# Fitting a minibinder to a GIY-YIG nuclease family protein

The surface covered by this minibinder lies mostly along a helix of its target, a GIY-YIG nuclease family protein. Glycines and an alanine leave parts of that helix flat, with leucines and acidic side chains beside them, while nearby loops add further nonpolar, aromatic and acidic groups.

Target sequence: MKVKNWEGWEPEWLKLVDHYQSAPAVPGVYIICADRAITRAVGIDDNGILTVGESDNLKRRLADFVRCARTNGATGHMAGWRFSFASFEKMFPLDTLYVSWCPTVDKATAYTKEGEMLGLYLADHYELPPLNYKFNWSPQEQ

Starting binder, 79 residues: MKNEREEILEVAKEANEKADKLKGKISKERYKKLKKRIRKAIKGMLNNLSIFGSLEQFIKVFKRFAKKLFKQIEKAANQ

Folding the sequences together gives this model.
Amino acid sequence: MKVKNWEGWEPEWLKLVDHYQSAPAVPGVYIICADRAITRAVGIDDNGILTVGESDNLKRRLADFVRCARTNGATGHMAGWRFSFASFEKMFPLDTLYVSWCPTVDKATAYTKEGEMLGLYLADHYELPPLNYKFNWSPQEQ
Amino acid sequence: MKNEREEILEVAKEANEKADKLKGKISKERYKKLKKRIRKAIKGMLNNLSIFGSLEQFIKVFKRFAKKLFKQIEKAANQ
């Protein structure tokens, strides 16, 4: 199992395809990262952070992500991500991704913690993680 | 007390003023890279203000953002 050292993030990192169903059905925040560094508009993200998200149900959210990735969005509300995620899959295959999550007491807390994490990323890289931009990011535009 | 957008714009003004003083003192390539970095940093903060759920969260991130940005300007000046 690969552990990435990201500032202030202590939950363990797990192979996404092997462990996404182990997430609890509770509110929380999660990070999905690549197994390699990614290029940003200014510099490099050595942690390979692809997205930071929050949900009222971590288990459902991660299952939705994996299902959408495996079906190119055919089965969900991720229609706009379908095109971008398929191109993304070629650069960062689903079976190479890692996930980490941190349950929270409620969705409001998850939302607040997501904002903190995204804010720290923004301060370091001057943009949000690639998959946090709705439909305006593609692998070809890196 | 200024709102978050106004705080970012004040950093933009100061950062650009400091960078503009380096024109002609550093290579044209380094100057262009510095100006691009400043532009990207300011745009990133302005375009993503909605991620902050409180003033406290904004202040924490803003301080880190400003410190890093001015440090990068200092690095360009010393090269």

The binder meets this surface with its second and third helices. Each step makes one or more substitutions in the parent, meaning the best binder so far, so substituted residues always belong to the binder. All structures and binding outcomes here are computed predictions, and none comes from an experiment.

## Step 1: Position 68

We begin with isoleucine in place of Lys68, a third-helix residue that forms a salt bridge with target Asp124 and a hydrogen bond to its backbone. Edited this way, the binder is predicted to bind less strongly. No reliable pose emerges, but a plausible cause is that isoleucine's hydrocarbon side chain can make neither polar interaction.

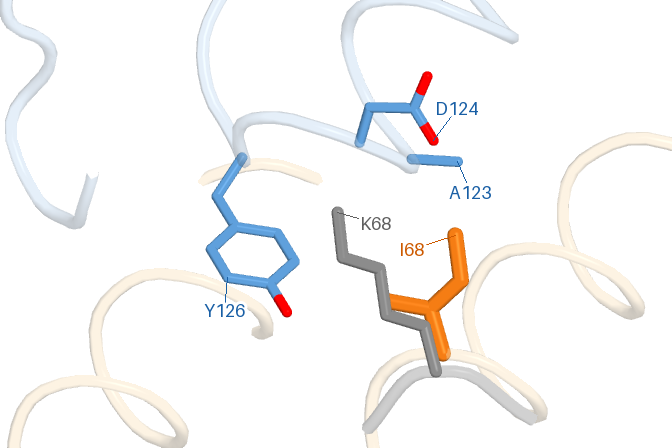
Isoleucine (orange) in place of Lys68 (gray), with target Ala123, Asp124 and Tyr126 (blue). Only one of the repeated predictions is pictured each time, with dashes for its possible hydrogen bonds; the text goes by what most predictions agree on, which may be fewer bonds.

## Step 2: Positions 48 and 51

The second helix receives leucine in place of Asn48, which touches target Leu122 and Leu128, and phenylalanine in place of Ile51, which touches target Leu118 and Leu128. The predicted verdict is severe impairment, with the binder's placement uncertain. Even a leucine-rich patch, it seems, may not accept extra hydrophobic bulk of just any shape.

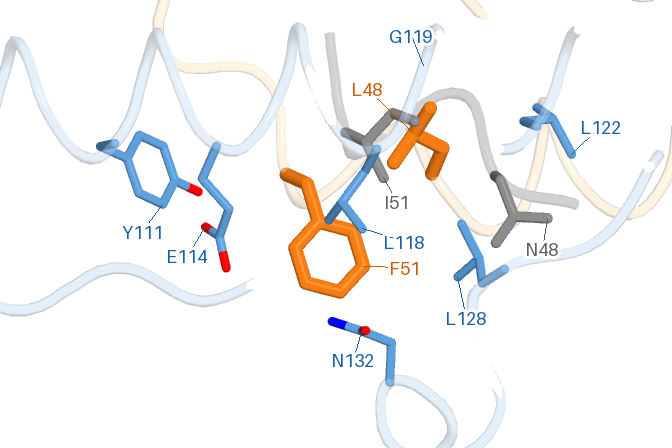
Leucine in place of Asn48 and phenylalanine in place of Ile51, with target Leu118, Leu122 and Leu128.

## Step 3: Position 65

On the third helix, Phe65 rests against target Ala123 and Tyr126. Glutamine in its place seems to diminish predicted affinity greatly. The complex cannot be modelled with confidence, though a flexible amide is probably a poor replacement for a ring covering nonpolar surface.

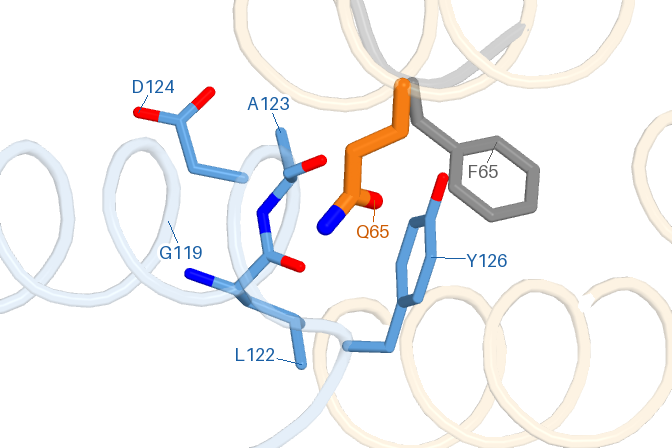
Glutamine in place of Phe65, overlaid on the parent's pose, with target Ala123 and Tyr126.

## Step 4: Positions 48, 57 and 68

Here we have glutamate in place of Asn48, valine in place of Gln57 and arginine in place of Lys68. On the target, the old residues respectively meet Leu122 and Leu128, Glu116 and the Thr112 backbone, and Asp124. In this variant, predicted recognition is far poorer than in the parent, and no dependable structure results. A charge beside leucines may be costly, but the substitutions cannot be judged separately.

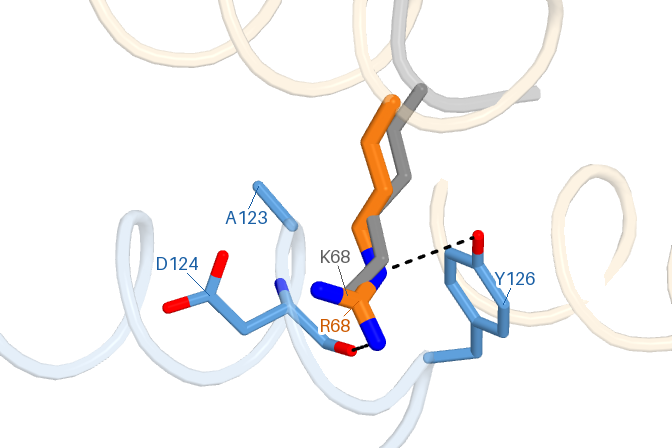
Arginine in place of Lys68, with target Ala123, Asp124 and Tyr126.

## Step 5: Positions 52 and 65

Binder Phe52, in the loop between the contacting helices, only grazes target Gly119 and Leu122, while Phe65 covers target Ala123 and Tyr126. Introduce histidine in place of Phe52 and valine in place of Phe65, and what you get is a steep decline in predicted binding. The new contacts are uncertain, although step 3 suggests that losing the ring at 65 could suffice.

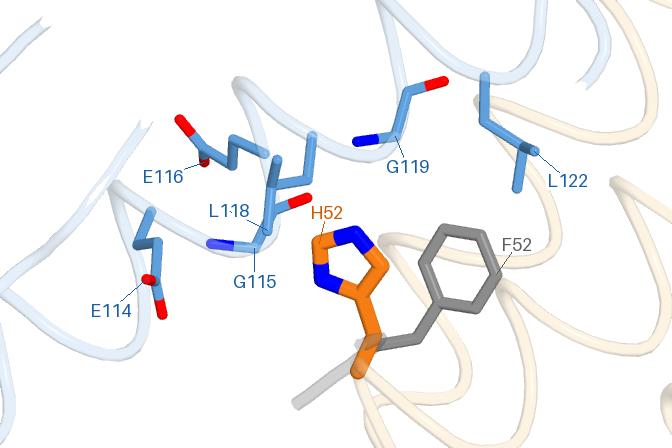
Histidine in place of Phe52, overlaid on the parent's pose, with target Gly119 and Leu122.

## Step 6: Position 52

Now aspartate goes in place of Phe52, changing only that light contact with target Gly119 and Leu122. This binder is expected to bind far less strongly, and it finds no convincing pose. A carboxylate here would probably shed water without gaining a partner, so even a marginal contact can be sensitive to chemistry.

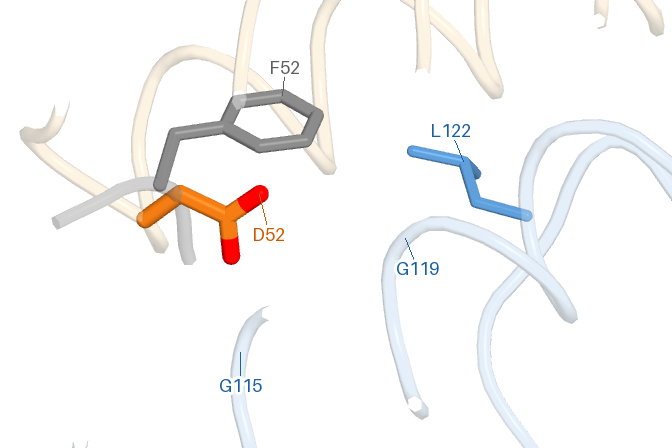
Aspartate in place of Phe52, overlaid on the parent's pose, with target Gly115, Gly119 and Leu122.

## Step 7: Positions 41, 64 and 69

This step puts isoleucine in place of Ala41, lysine in place of Arg64 and alanine in place of Leu69. Binder Ala41 sits against target Tyr126, which Leu69 merely brushes, and Arg64 forms salt bridges with target Glu7 and Asp124. The computed verdict is heavy impairment, with no trustworthy geometry. Isoleucine may crowd the tyrosine, or lysine may span the acids less well than arginine's broad guanidinium group.

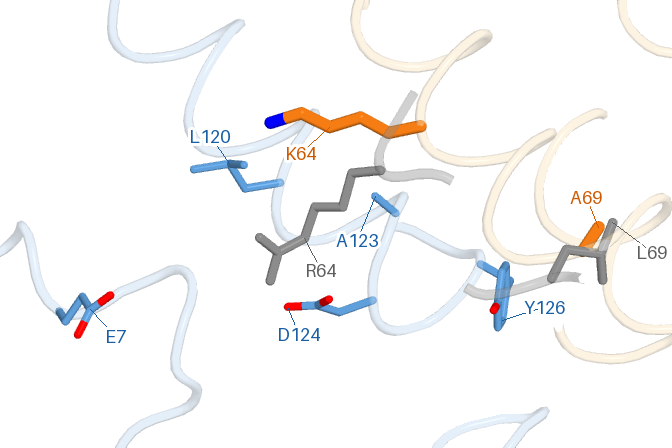
Lysine in place of Arg64 and alanine in place of Leu69, with target Glu7, Asp124 and Tyr126.

## Step 8: Position 41

Methionine in place of Ala41, the second-helix residue against target Tyr126, seems to diminish predicted affinity. Where the methionine settles is unclear. Both larger residues tried here appear in poorer variants, which is consistent with there being little room beside the tyrosine.

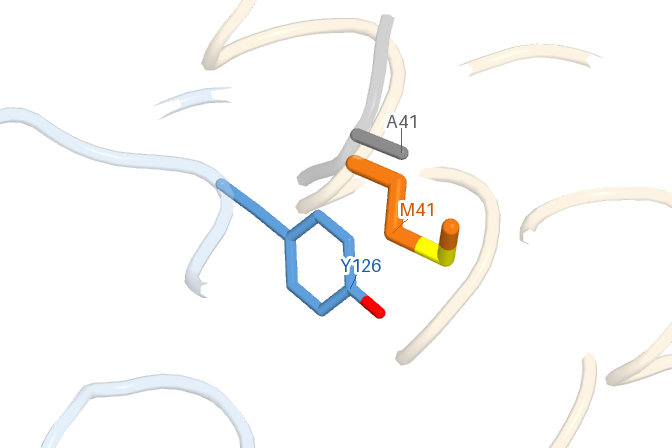
Methionine in place of binder Ala41, with target Tyr126.

## Step 9: Positions 40 and 57

Next come arginine in place of Lys40, which leans on target Val42, and methionine in place of Gln57, which touches target Glu116 and hydrogen-bonds to the backbone of target Thr112. In this variant, predicted recognition is improved, and it replaces the starting design as parent. Arg40 reaches target Ala41 as well as Val42, and Met57 lies along target Gly115 and Glu116. Better packing may outweigh the lost hydrogen bond, though either substitution could be responsible.

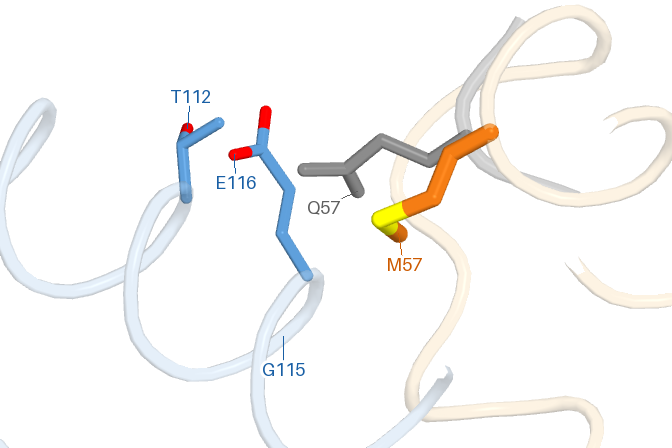
Methionine in place of Gln57, with target Thr112, Gly115 and Glu116.

## Step 10: Positions 45, 65 and 69

Binder Met45 contacts target Leu122, Phe65 covers target Ala123 and Tyr126, and Leu69 skims that same tyrosine. Introduce leucine in place of Met45, tyrosine in place of Phe65 and phenylalanine in place of Leu69, and you get a large decline in predicted binding. No credible pose is available to explain why these conservative-looking changes cost so much together.

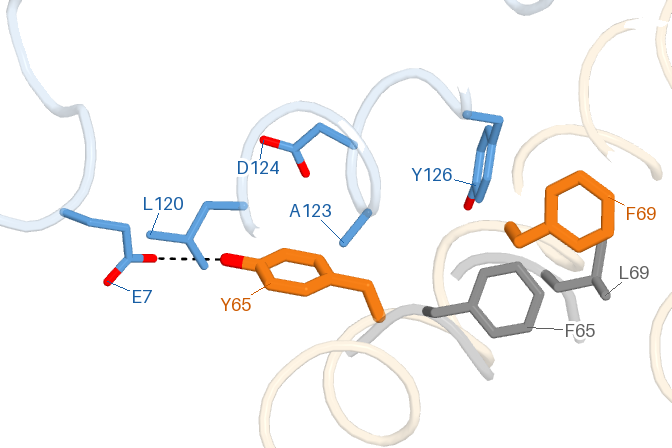
Tyrosine in place of Phe65 and phenylalanine in place of Leu69, with target Ala123, Asp124 and Tyr126.

## Step 11: Position 57

With isoleucine in place of Met57, which lies over target Gly115 and Glu116, the binder is predicted to bind about as strongly, so the parent stays. Ile57 touches target Thr112 and Glu116, while binder Phe52 gains contact with target Gly119 and binder Lys60 with target Glu116. The two nonpolar side chains apparently offer comparable packing.

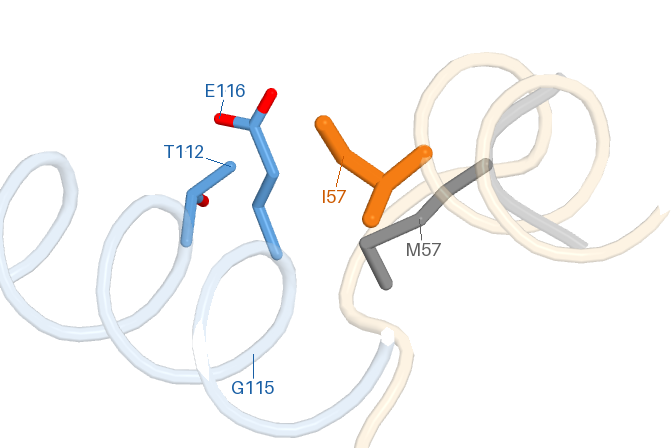
Isoleucine in place of Met57, with target Thr112, Gly115 and Glu116.

## Step 12: Positions 37 and 52

Consider alanine in place of Arg37, a second-helix neighbour of target Val42, with tyrosine in place of Phe52, which scarcely reaches target Gly119 and Leu122. The predicted verdict is impairment. Both new residues keep the old contacts, and binder Gln72 regains a hydrogen bond to target Tyr126 that the starting design has, so the contacts do not explain the loss.

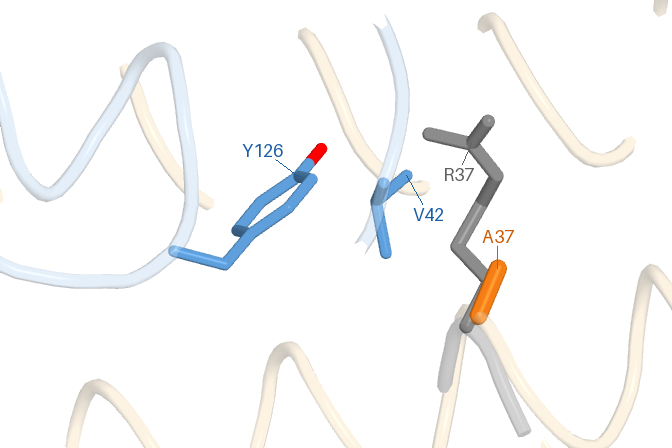
Alanine in place of Arg37, with target Val42 and Tyr126.

## Step 13: Position 37

Valine in place of Arg37, again opposite target Val42, seems to enhance predicted affinity greatly, and this variant becomes the parent. Val37 keeps that contact, while binder Gln72 now rests against target Tyr126 and hydrogen-bonds to it. Since the same bond appears in step 12, it is unlikely to be the whole explanation. A compact, branched side chain probably fits the target's valine better than a long, charged one.

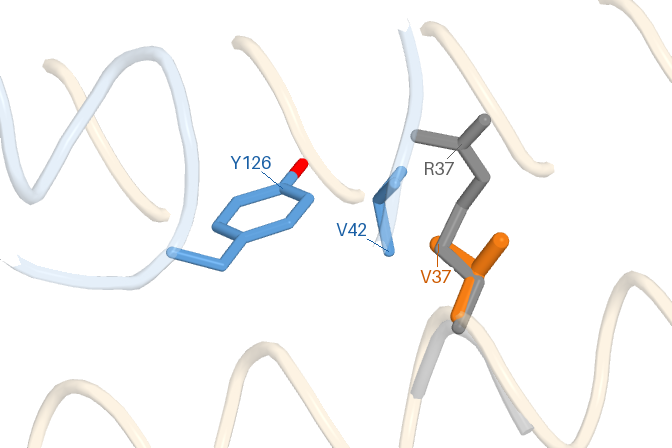
Valine in place of Arg37, with target Val42 and Tyr126.

## Step 14: Positions 40, 44 and 64

We put phenylalanine in place of Arg40, tryptophan in place of Gly44 and lysine in place of Arg64. Arg40 touches target Ala41 and Val42, Gly44 lies just within reach of target Leu122 and Tyr126, and Arg64 pairs with target Glu7 and Asp124. Predicted recognition is far poorer than in the parent, and the pose is unresolved. Tryptophan may not fit where glycine leaves the second helix flat, and lysine at 64 is again a suspect.

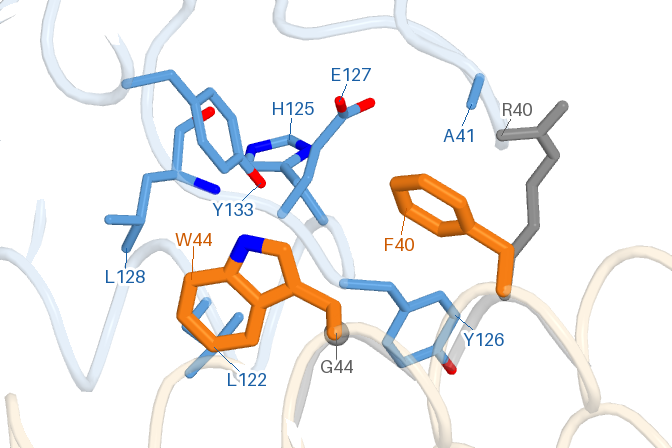
Phenylalanine in place of Arg40 and tryptophan in place of Gly44, overlaid on the parent's pose, with target Ala41, Leu122 and Tyr126.

## Step 15: Positions 40, 64 and 68

The arginines at 40 and 64 have the contacts just described, and in this parent Lys68 lies against target Asp124 and Tyr126. Introduce tryptophan in place of Arg40, valine in place of Arg64 and tyrosine in place of Lys68, and predicted binding falls sharply. No clear arrangement emerges, but removing positive charges that face the target's acids is a likely contributor.

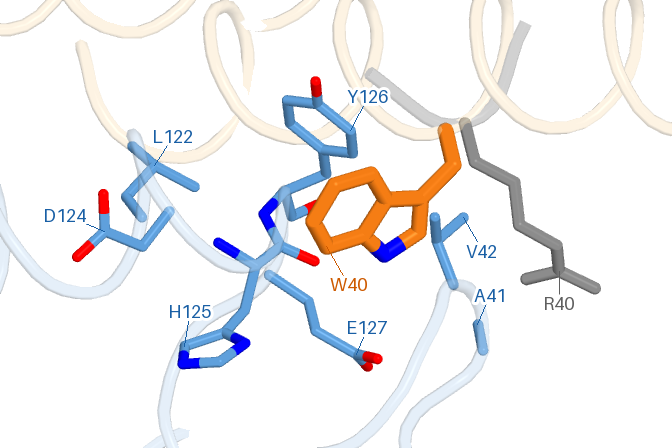
Tryptophan in place of Arg40, overlaid on the parent's pose, with target Ala41, Val42 and Tyr126.

## Step 16: Positions 37 and 68

If the binder takes tyrosine in place of Val37, beside target Val42, and methionine in place of Lys68, beside target Asp124 and Tyr126, it is expected to bind much less strongly. Its contacts cannot be assigned reliably. Tyrosine may be too bulky, and methionine roughly preserves lysine's length but lacks its charge.

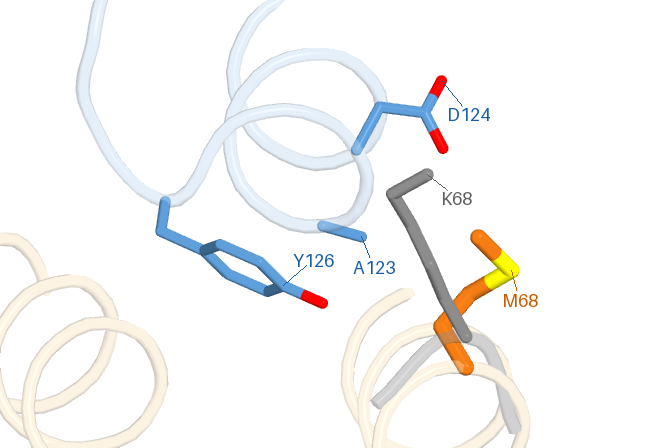
Methionine in place of Lys68, with target Ala123, Asp124 and Tyr126.

## Step 17: Positions 45 and 48

Phenylalanine goes in place of Met45 and tryptophan in place of Asn48. Both old residues touch target Leu122, and Asn48 also meets target Leu128. The computed verdict is severe impairment.

Phe45 still touches target Leu122, while Trp48 contacts target Leu118, Gly119 and Leu122 and hydrogen-bonds to the backbone of target Gly115. However, the binder shifts. Its Val37 and Phe52 gain contacts, but Arg40 loses target Val42, Ile51 loses target Leu118, and Gln72 loses its hydrogen bond to target Tyr126. The large rings appear to gain local packing at the expense of the overall fit.

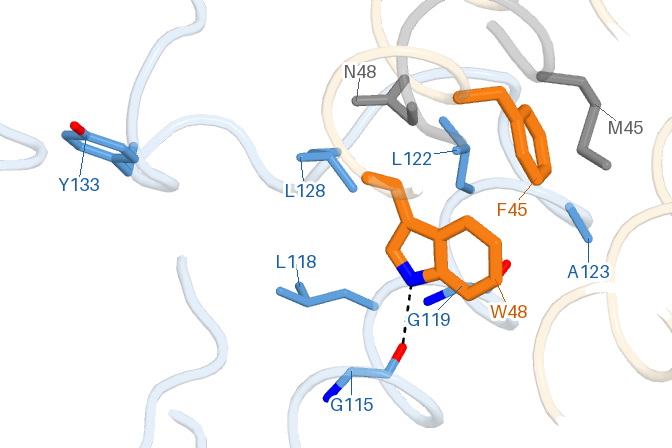
Tryptophan in place of Asn48 and phenylalanine in place of Met45, with target Gly115, Leu118, Gly119 and Leu122.

## Step 18: Positions 52, 53 and 57

This step combines isoleucine in place of Phe52, proline in place of Gly53 and isoleucine in place of Met57. In the loop, Phe52 grazes target Gly119 and Leu122 and Gly53 has no lasting contact, while Met57 meets target Gly115 and Glu116. The combination seems to enhance predicted affinity, and it is kept.

Pro53 nestles against target Tyr111, Thr112 and Gly115, Ile52 just brushes target Gly119, and Ile57 touches target Glu116. Elsewhere in the binder, Ile51 gains contact with target Leu128, Lys60 forms a salt bridge with target Glu116, and Lys68 leaves target Tyr126. Proline may both extend the interface and stiffen the loop, although no variant tests it alone.

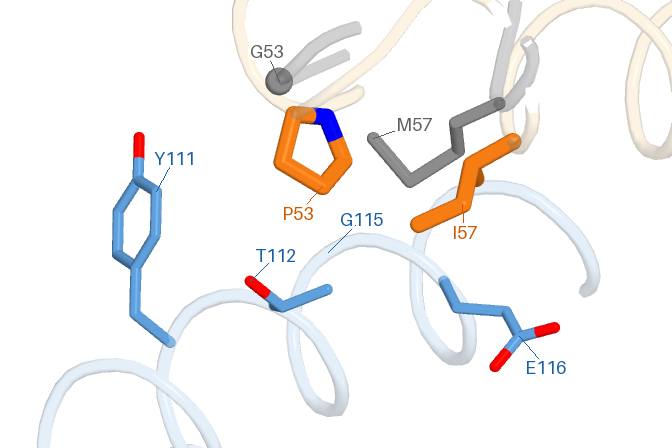
Isoleucine in place of Met57 and proline in place of Gly53, with target Tyr111, Thr112, Gly115 and Glu116.

## The resulting design

The best design overall comes from step 18 and is predicted to bind far better than the start. It carries Val37, Arg40, Ile52, Pro53 and Ile57.

Its sequence: MKNEREEILEVAKEANEKADKLKGKISKERYKKLKKVIRRAIKGMLNNLSIIPSLEIFIKVFKRFAKKLFKQIEKAANQ

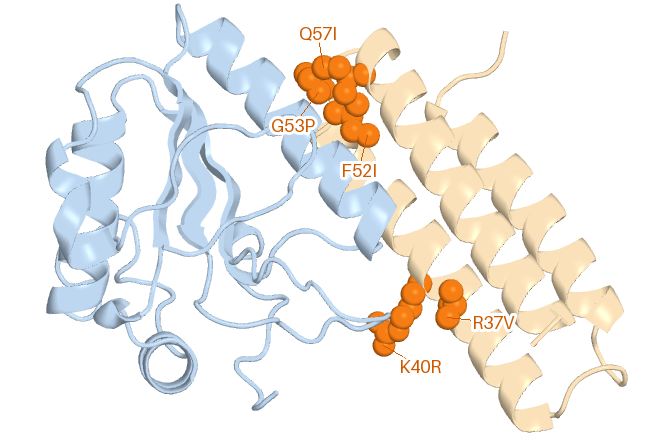
The whole final complex, with the target pale blue, the binder pale orange and side chains that differ from the start as orange spheres.

## What this target wants from a binder

Along the binder's second helix, the predictions favor closely fitted side chains. The clearest gain is valine at 37, against target Val42, with arginine accepted nearby at 40. They favor keeping 41 small beside target Tyr126, and probably 44 too, while Met45, Asn48 and Ile51 cover the target's leucines.

In the loop and at the start of the third helix, they favor a nonpolar residue at 52, proline at 53 and methionine or isoleucine at 57, though these gains come only in combinations. Farther along, the modelled interface rests on Val61 over target Gly119, Phe65 against target Ala123 and Tyr126, and Gln72 bonded to that tyrosine. The binder's positive Lys60, Arg64 and Lys68 face the target's acids.

The predictions argue against a negative charge at 52, losing the ring at 65, or removing the charge at 68. With less certainty, because the substitutions come in groups, they also discourage replacing Arg64 or crowding the second helix with aromatic rings.